The surface covered by the starting binder lay along the helical C-terminal stretch of Ogr/delta, a phage transcriptional activator from Pseudomonas. Leucines and phenylalanines formed an oily strip there, bordered by acidic and basic side chains. Every statement about binding below rests on predicted structures, and nothing was measured.

Target sequence: MRIYCPECDSKARIATREEISRQFVKLYCQCTNGHCGQRFVMQLTFSHALLGPSSPLDKLLFDRLREMPSKERRTLFDQLESVTVADRSA

The starting design, a 90-residue minibinder: SNKEKEEEAEVEFMVDELLDIAEEAEENGGVTEETAEKIAKIFLKLLEIAPKNPKLLKKFIEKVAKNPKARKLMGAKAAKMIAYAKRHLS

Computed backbone of the complex, before any changes:
């Protein structure tokens, strides 16, 4: 993983990592440019899964889909598929 | 009735909101976390509307489908929802 200094755009190194949780890590960084020497903090955070809900509201949305009667869910998806299909051949 | 007028106004607001999101995403070169939350909120409202007023849901989809940018955003989100349901809810 490559990190660059926000002051001079030189390479920076990760000196220390602080795991706040399994999904949130603070990276204590130092610029390698001897004329800069800036120290700064970067954050590594879980954003979202690519195979499922990607946010807290997405989790709620998918939970509501799960609770929806399957007939109503199917009807909804039939309507939504009209916008997921690029074209009708005609 | 006042209830029907309120529901139609809410749908028109949701259409306008999704159109604004589509412009915002194009300017940003993608969907931001804030924009993704707004899209999830719109879809949560659609899940509430669908069983109660299917005609209003159809109207929303038709209006969104007229705008290519909004159609792509809605289609991408809908595709993720459908894929999720096929993997987890069948």
């Amino acid at each position: 993983m490559r990190i660059y200094c926000p002051e001079c755009d030189s390479k920076a190194r990760i000196a220390t990592r602080e795991e706040i949780s399994r999904q949130f890590v603070k990276l204590y960084c130092q610029c390698t440019n001897g004329h800069c020497g800036q120290r700064f903090v970067m954050q590594l955070t879980f954003s979202h899964a690519l195979l499922g809900p990607s946010s807290p509201l997405d989790k709620l949305l998918f939970d509501r889909l799960r609770e929806m009667p399957s007939k109503e869910r199917r009807t909804l998806f039939d309507q939504l598929e009209s916008v997921t299909v690029a074209d009708r051949s005609a | 009735s006042n209830k029907e007028k309120e529901e139609e106004a809410e749908v028109e607001f949701m259409v306008d909101e999704l159109l604004d999101i589509a412009e915002e995403a194009e300017e940003n070169g993608g969907v931001t976390e804030e924009t993704a939350e707004k899209i999830a909120k719109i879809f949560l409202k659609l899940l509430e509307i669908a069983p109660k007023n299917p005609k209003l849901l159809k109207k929303f989809i038709e209006k969104v489908a007229k705008n290519p940018k909004a159609r792509k955003l809605m289609g991408a989100k809908a595709a993720k929802m459908i894929a999720y349901a096929k993997r987890h809810l069948s």

Binder helix 2 lay along the target's L57, L61 and L65, helix 3 reached its Q79 and V83, and helix 4 covered its F62, F77 and L80. A script chose the edits, all in the binder. Each candidate was built on the running best, initially the starting design, and compared with it.

The first candidate, P51→K/K77→Y/L89→E, was far inferior by the score. It could not be placed on the target with confidence, so only the old contacts offered clues. Binder K77 had formed a salt bridge with target D58, which tyrosine cannot do, and binder L89 had rested against target L65, R66 and R73. Losing either may have mattered.

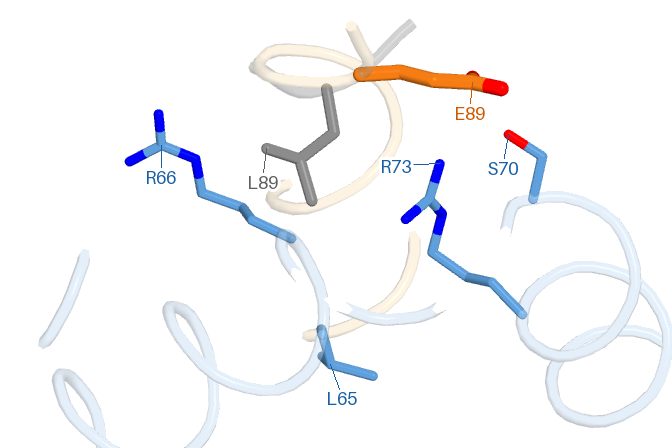
L89→E near target L65, R66 and R73, with the old side chain gray, the new one orange and target residues blue. Each close-up shows one of several predicted models, with close polar atoms joined by dashes; the text follows the consensus of the predictions, so the two can differ.

A25→V/G75→A/K80→E gave a better predicted binder and became the running best. In helix 4, the new methyl group of A75 met target T84, which glycine had only grazed, and alanine also generally steadies a helix. Binder E80 settled against target F62, though it brought a like charge near target D58. Binder position 25 stayed clear of the interface. Closer packing along helix 4 was a plausible source of the gain.

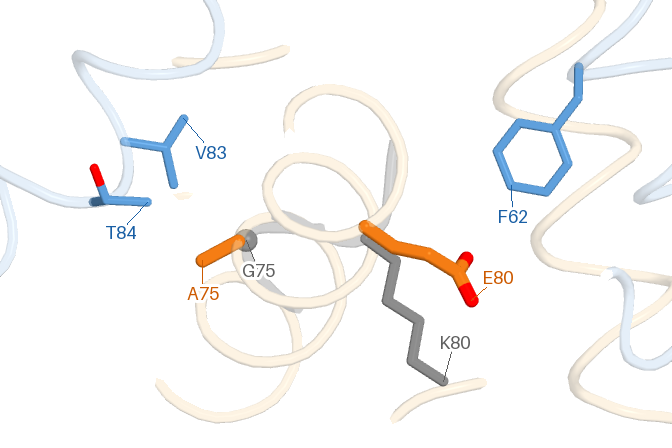
K80→E and G75→A with target F62, V83 and T84.

With A50→D/A85→V, the design was inferior by the score. Binder position 50 traded a faint contact with target L76 for an equally faint one with target E72, an unpromising neighbor for aspartate. In helix 4, V85 reached target L65 and R73 as well as F77, which alanine had already touched. The wider contact brought no net benefit, perhaps because this spot had little room for a branched side chain.

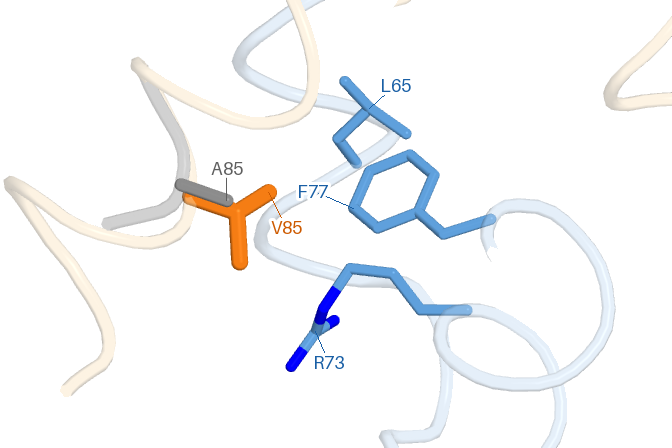
A85→V with target L65, R73 and F77, the old binder laid onto the new pose.

L57→Y/I82→S/Y84→L made a much poorer predicted binder, with no reliable model of the complex. Binder L57 had lain against target L76 and Q79, binder I82 against target F77 and E81, and binder Y84 against target F62 while hydrogen-bonding to R66. Serine offers little nonpolar surface and leucine has no hydroxyl, so helix 4 may have lost two supports at once.

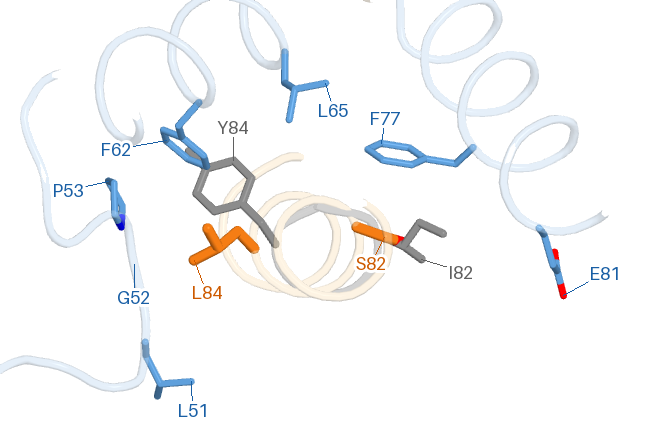
Y84→L and I82→S near target F62, F77 and E81.

The next candidate, E37→D/A50→Q/A65→K, was superior by the score and took over as the running best. At the start of helix 2, the shorter D37 hydrogen-bonded to target S55 and kept its contact with target L57. Binder Q50 reached target T75 and L76, where alanine had made little contact. In helix 3, K65 stretched across target S82, V83 and A86, previously out of reach. Long polar side chains can lay their carbons on a surface while their tips stay in water, which may have suited these edges.

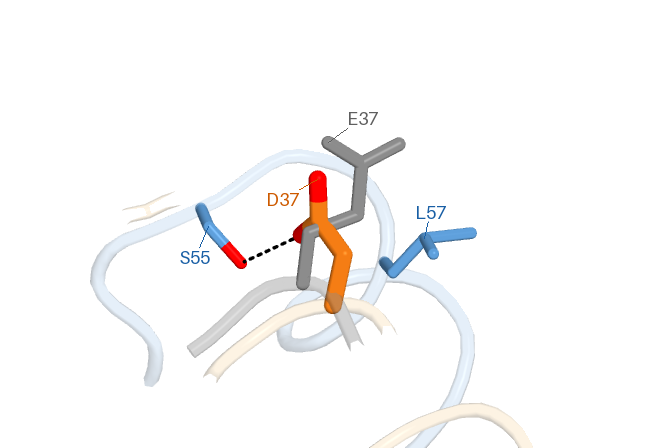
E37→D beside target S55 and L57.

A poorer predicted binder came from K65→Q/I82→A. Binder Q65 hydrogen-bonded to the backbone of target S82 and still touched V83, but it lost target A86, as did binder R71. Binder A82 still met target F77, though with a much smaller side chain. The new hydrogen bond apparently did not make up for the reduced coverage.

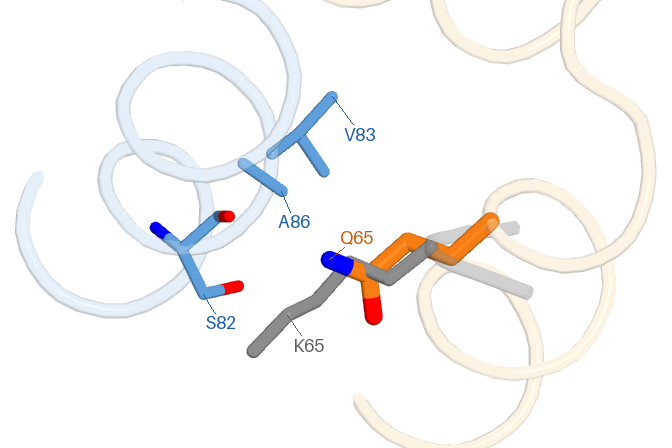
K65→Q with target S82, V83 and A86.

L47→I/A85→G proved superior by the score, and both edits were carried forward. In helix 2, I47 kept target R64, L65 and M68 but gave up L61 and L76, while binder G85 only brushed target F77. Although the edited residues touched less, binder M81 and I82 both gained contact with target L80. Removing bulk may have let helix 4 settle closer, which would also fit the earlier result with valine at binder position 85.

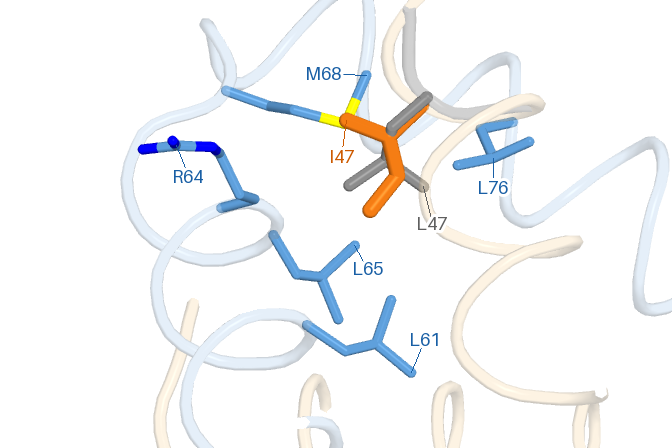
L47→I among target L61, R64, L65, M68 and L76.

L44→D/I47→V/L57→Y/R87→Q was far inferior by the score. Binder D44 formed a salt bridge with target R64 but lost the leucine's contacts with target L60 and L61. Binder V47 kept its predecessor's partners, binder Y57 added a hydrogen bond to the backbone of target L76, and binder Q87 hardly reached the target. The likeliest cost was putting a charge where leucine had covered an oily patch.

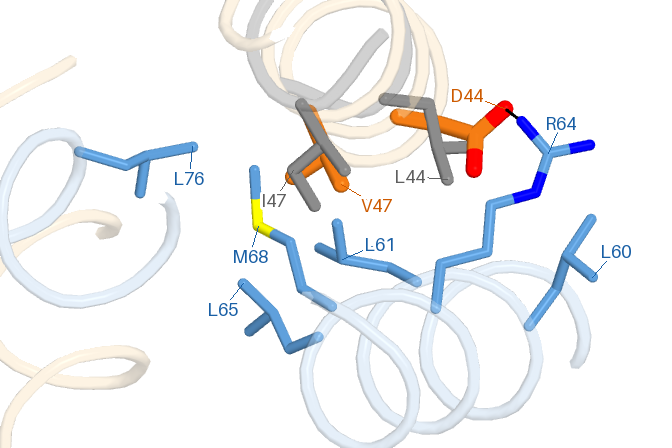
I47→V and L44→D with target L60, L61, R64 and L65.

For L44→Y/P51→Y/R71→F/L89→W, the result was a far poorer predicted binder. Its position on the target was too uncertain to read contacts from. The aromatic rings replaced binder L44 on target L60 and L61, P51 beside target E72, R71 in a salt bridge with target D87, and L89 against target L65, R66 and R73. Crowding and the lost charge pair were both possible causes.

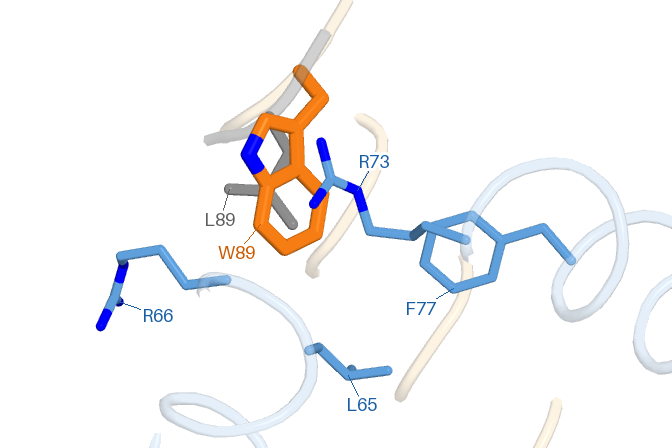
L89→W near target L65, R66, R73 and F77.

D37→E/I47→F came out inferior by the score. Binder position 37 touched target L57 with either side chain. Binder F47 added target L61 and L76 to the isoleucine's partners, but elsewhere binder Q50 lost target T75, P51 lost target E72 and M81 lost target L61. The large ring may have gained its contacts by displacing its neighbors.

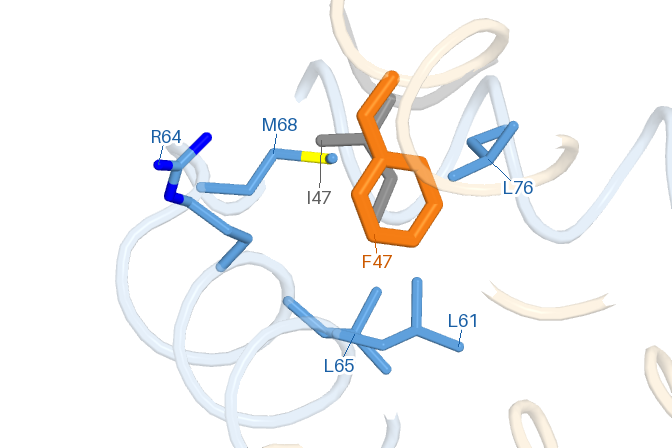
I47→F among target L61, R64, L65, M68 and L76.

L44→F/I47→V/A78→P yielded a much poorer predicted binder. No dependable arrangement of the two chains emerged. Binder L44 and I47 had together covered target L60, L61, R64, L65 and M68, and binder A78 had sat against target L80. Proline lacks the backbone hydrogen that a helix needs, so a distorted helix 4 was a reasonable suspicion, though the other edits could also have contributed.

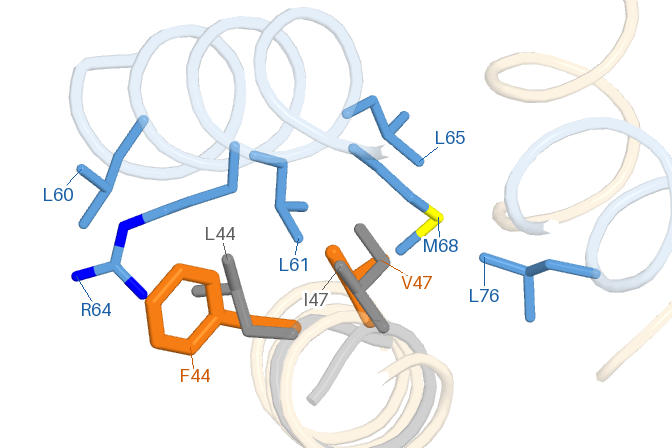
I47→V and L44→F near target L60, L61, R64, L65 and M68.

A36→R/L46→V/P51→S/M74→F was a better predicted binder and became the running best. In helix 2, R36 formed a salt bridge with target D58, where alanine had made no lasting contact, and S51 hydrogen-bonded to target E72, which proline had simply touched. In helix 4, F74 covered target L80 as well as V83. Binder V46 remained marginal to the interface. Each new contact matched its partner's chemistry, but none could be credited alone.

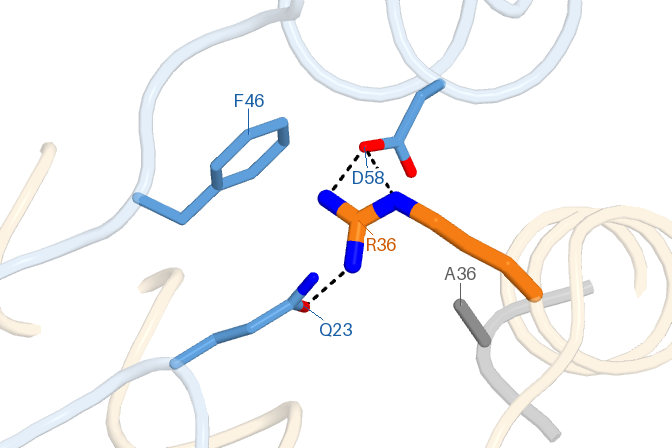
A36→R with target Q23, F46 and D58.

The candidate R36→E/I82→S was inferior by the score. Binder E36 replaced the salt bridge to target D58 with a like charge, and binder S82 only skimmed target L80 and E81, which isoleucine had covered. Repulsion and thinner packing probably both counted, consistent with the earlier candidates that shrank binder position 82.

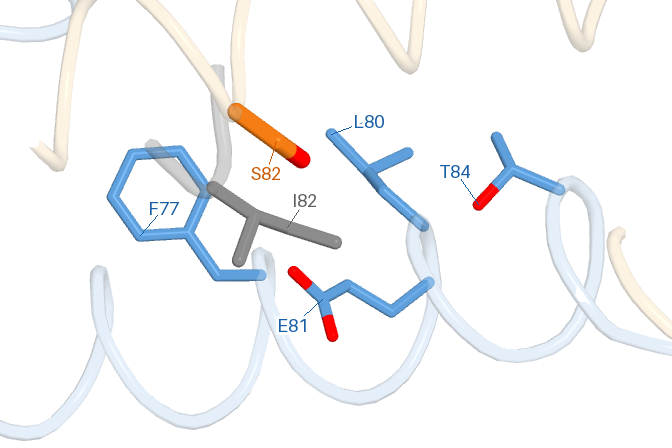
I82→S near target F77, L80 and E81.

L57→R/A75→G also made a poorer predicted binder. In helix 3, R57 lay against target L76 and hydrogen-bonded to Q79, more than the leucine had done. Binder G75, however, kept only weak contact with target V83 and T84 and lost D87, while binder S51 lost its bond to target E72. Together with the earlier gain when alanine arrived, this suggested that the methyl group at binder position 75 was useful.

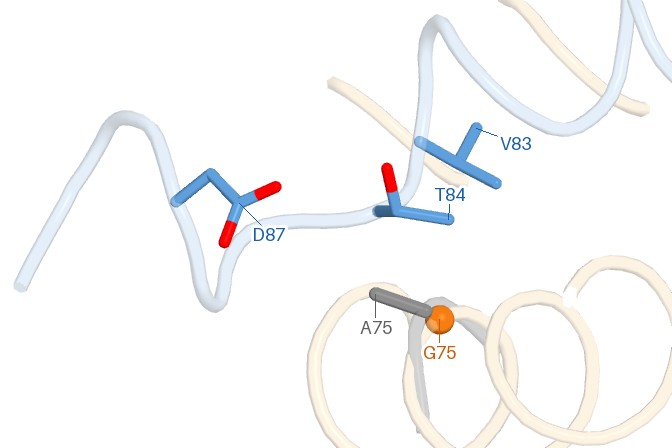
A75→G beside target V83, T84 and D87.

By the score, F43→L/I61→R/A75→S was far inferior. Binder L43 still touched target L61. Binder R61 kept the isoleucine's contacts with target Q79 and V83 and added hydrogen bonds to target S82 and the Q79 backbone. Binder S75 bonded to the backbone of target V83, but it lost target D87, as did binder R71, and binder I47 lost target R64 and L65. Polar groups beside the valine may have been costly to bury, though the contacts did not clearly explain so large a drop.

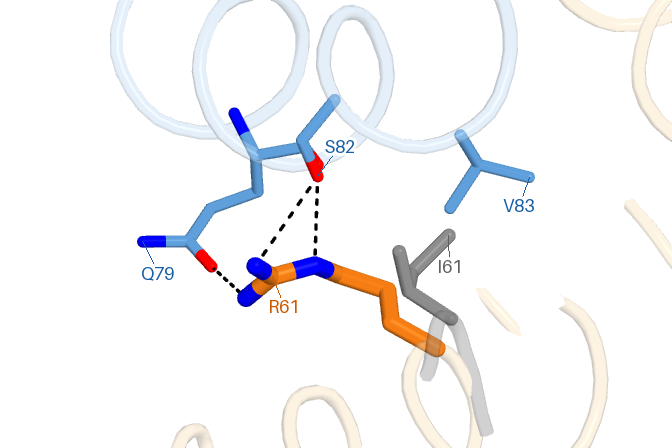
I61→R with target Q79, S82 and V83.

R71→V/Y84→M/R87→E produced a far poorer predicted binder. Binder V71 still touched target D87 but could not form the salt bridge, and it lost A86. Binder M84 stayed on target F62 without the tyrosine's hydrogen bond to R66. Binder position 87 had no lasting contact before or after. The likely cost was losing polar anchors near both ends of helix 4.

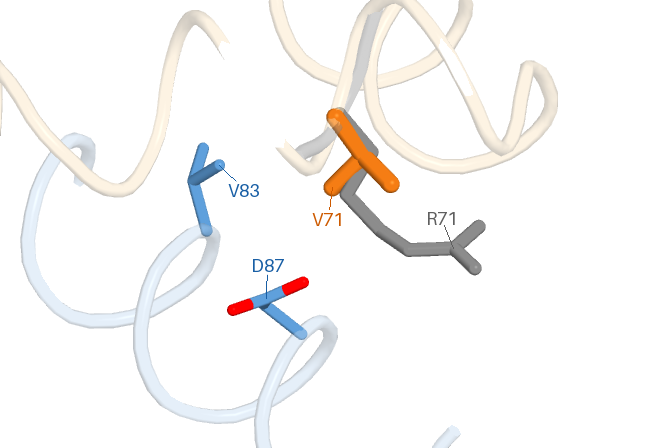
R71→V with target V83 and D87, the old binder laid onto the new pose.

With F74→I/A78→S/M81→Q/S90→M, the design was greatly inferior by the score. Binder I74 kept target V83 but lost L80, and binder S78 put a hydroxyl against that same leucine. Binder Q81 retained target L61 and L65 but lost the methionine's reach to F62 and L80. Binder M90 lost the backbone hydrogen bond to target R73. Making the oily center of the interface more polar probably did much of the harm.

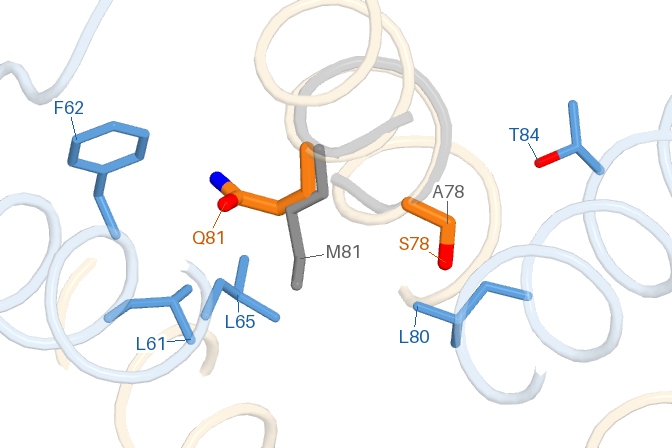
M81→Q and A78→S with target L61, F62, L65 and L80.

D37→E/L44→K/E80→K was a poorer predicted binder. Binder E37 lost the hydrogen bond to target S55. Binder K44 left target L60 and L61 and set a positive charge beside target R64. Binder K80 removed the like charge near target D58 but lost contact with F62. Since aspartate at binder position 44 had also left those leucines, the site appeared to need nonpolar cover more than either charge.

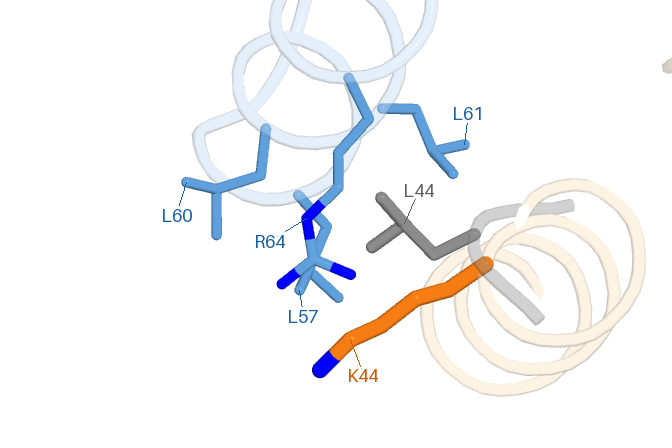
L44→K with target L57, L60, L61 and R64.

A78→W/M81→W was far inferior by the score. Binder W78 still met target L80, as alanine had, while binder W81 kept target L61 and F62 but lost L65 and L80. Farther away, binder D37 and S51 lost their hydrogen bonds to the target. Two bulky rings in the center may have shifted the whole binder, suggesting that nonpolar character was not enough without the right size.

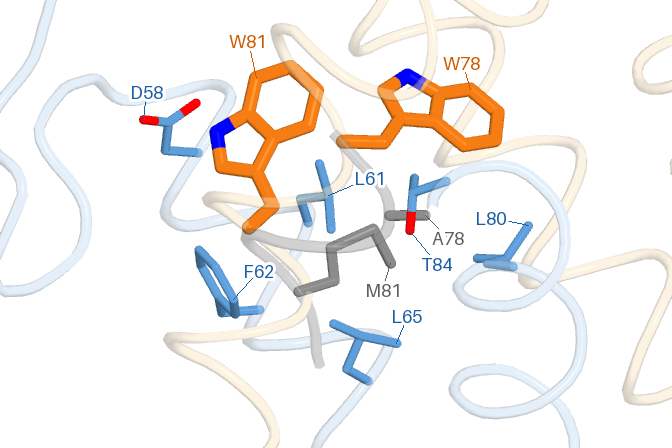
M81→W and A78→W with target L61, F62, L65 and L80.

The overall best was the candidate made by A36→R/L46→V/P51→S/M74→F, which also carried A25→V/G75→A/K80→E, E37→D/A50→Q/A65→K and L47→I/A85→G. It was a far better predicted binder than the starting design, and its interface was modelled with confidence.

Final sequence: SNKEKEEEAEVEFMVDELLDIAEEVEENGGVTEETRDKIAKIFLKVIEIQSKNPKLLKKFIEKVKKNPKARKLFAAKAAEMIAYGKRHLS

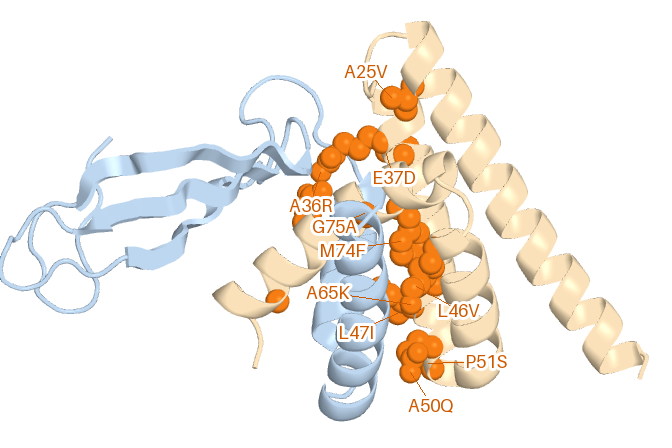
The whole final complex, with the target pale blue, the binder pale orange and side chains that differ from the start as orange spheres.

Because edits always came in groups, the lessons for single positions remained inferences. At the center, the predictions favored well-fitted nonpolar side chains: binder L44 on target L60 and L61, binder I47 on target L65 and M68, binder M81 among target L61, F62, L65 and L80, and binder F74 and I82 around target L80. Binder I61 sat on target V83. Small residues were favored where helix 4 lay close to the target, with alanine at binder positions 75 and 78 and glycine at 85.

Around the rim, the predictions favored matched polar partners: binder R36 and K77 with target D58, binder R71 with target D87, binder D37 with target S55, binder S51 with target E72, and binder Y84 with target R66. The long side chains of binder Q50 and K65 extended the covered surface. The predictions disfavored charged or polar groups on the oily strip, larger rings at binder positions 44, 47, 78 and 81, a smaller side chain at 82, proline within helix 4, and new hydrogen bonds gained at the expense of nonpolar packing.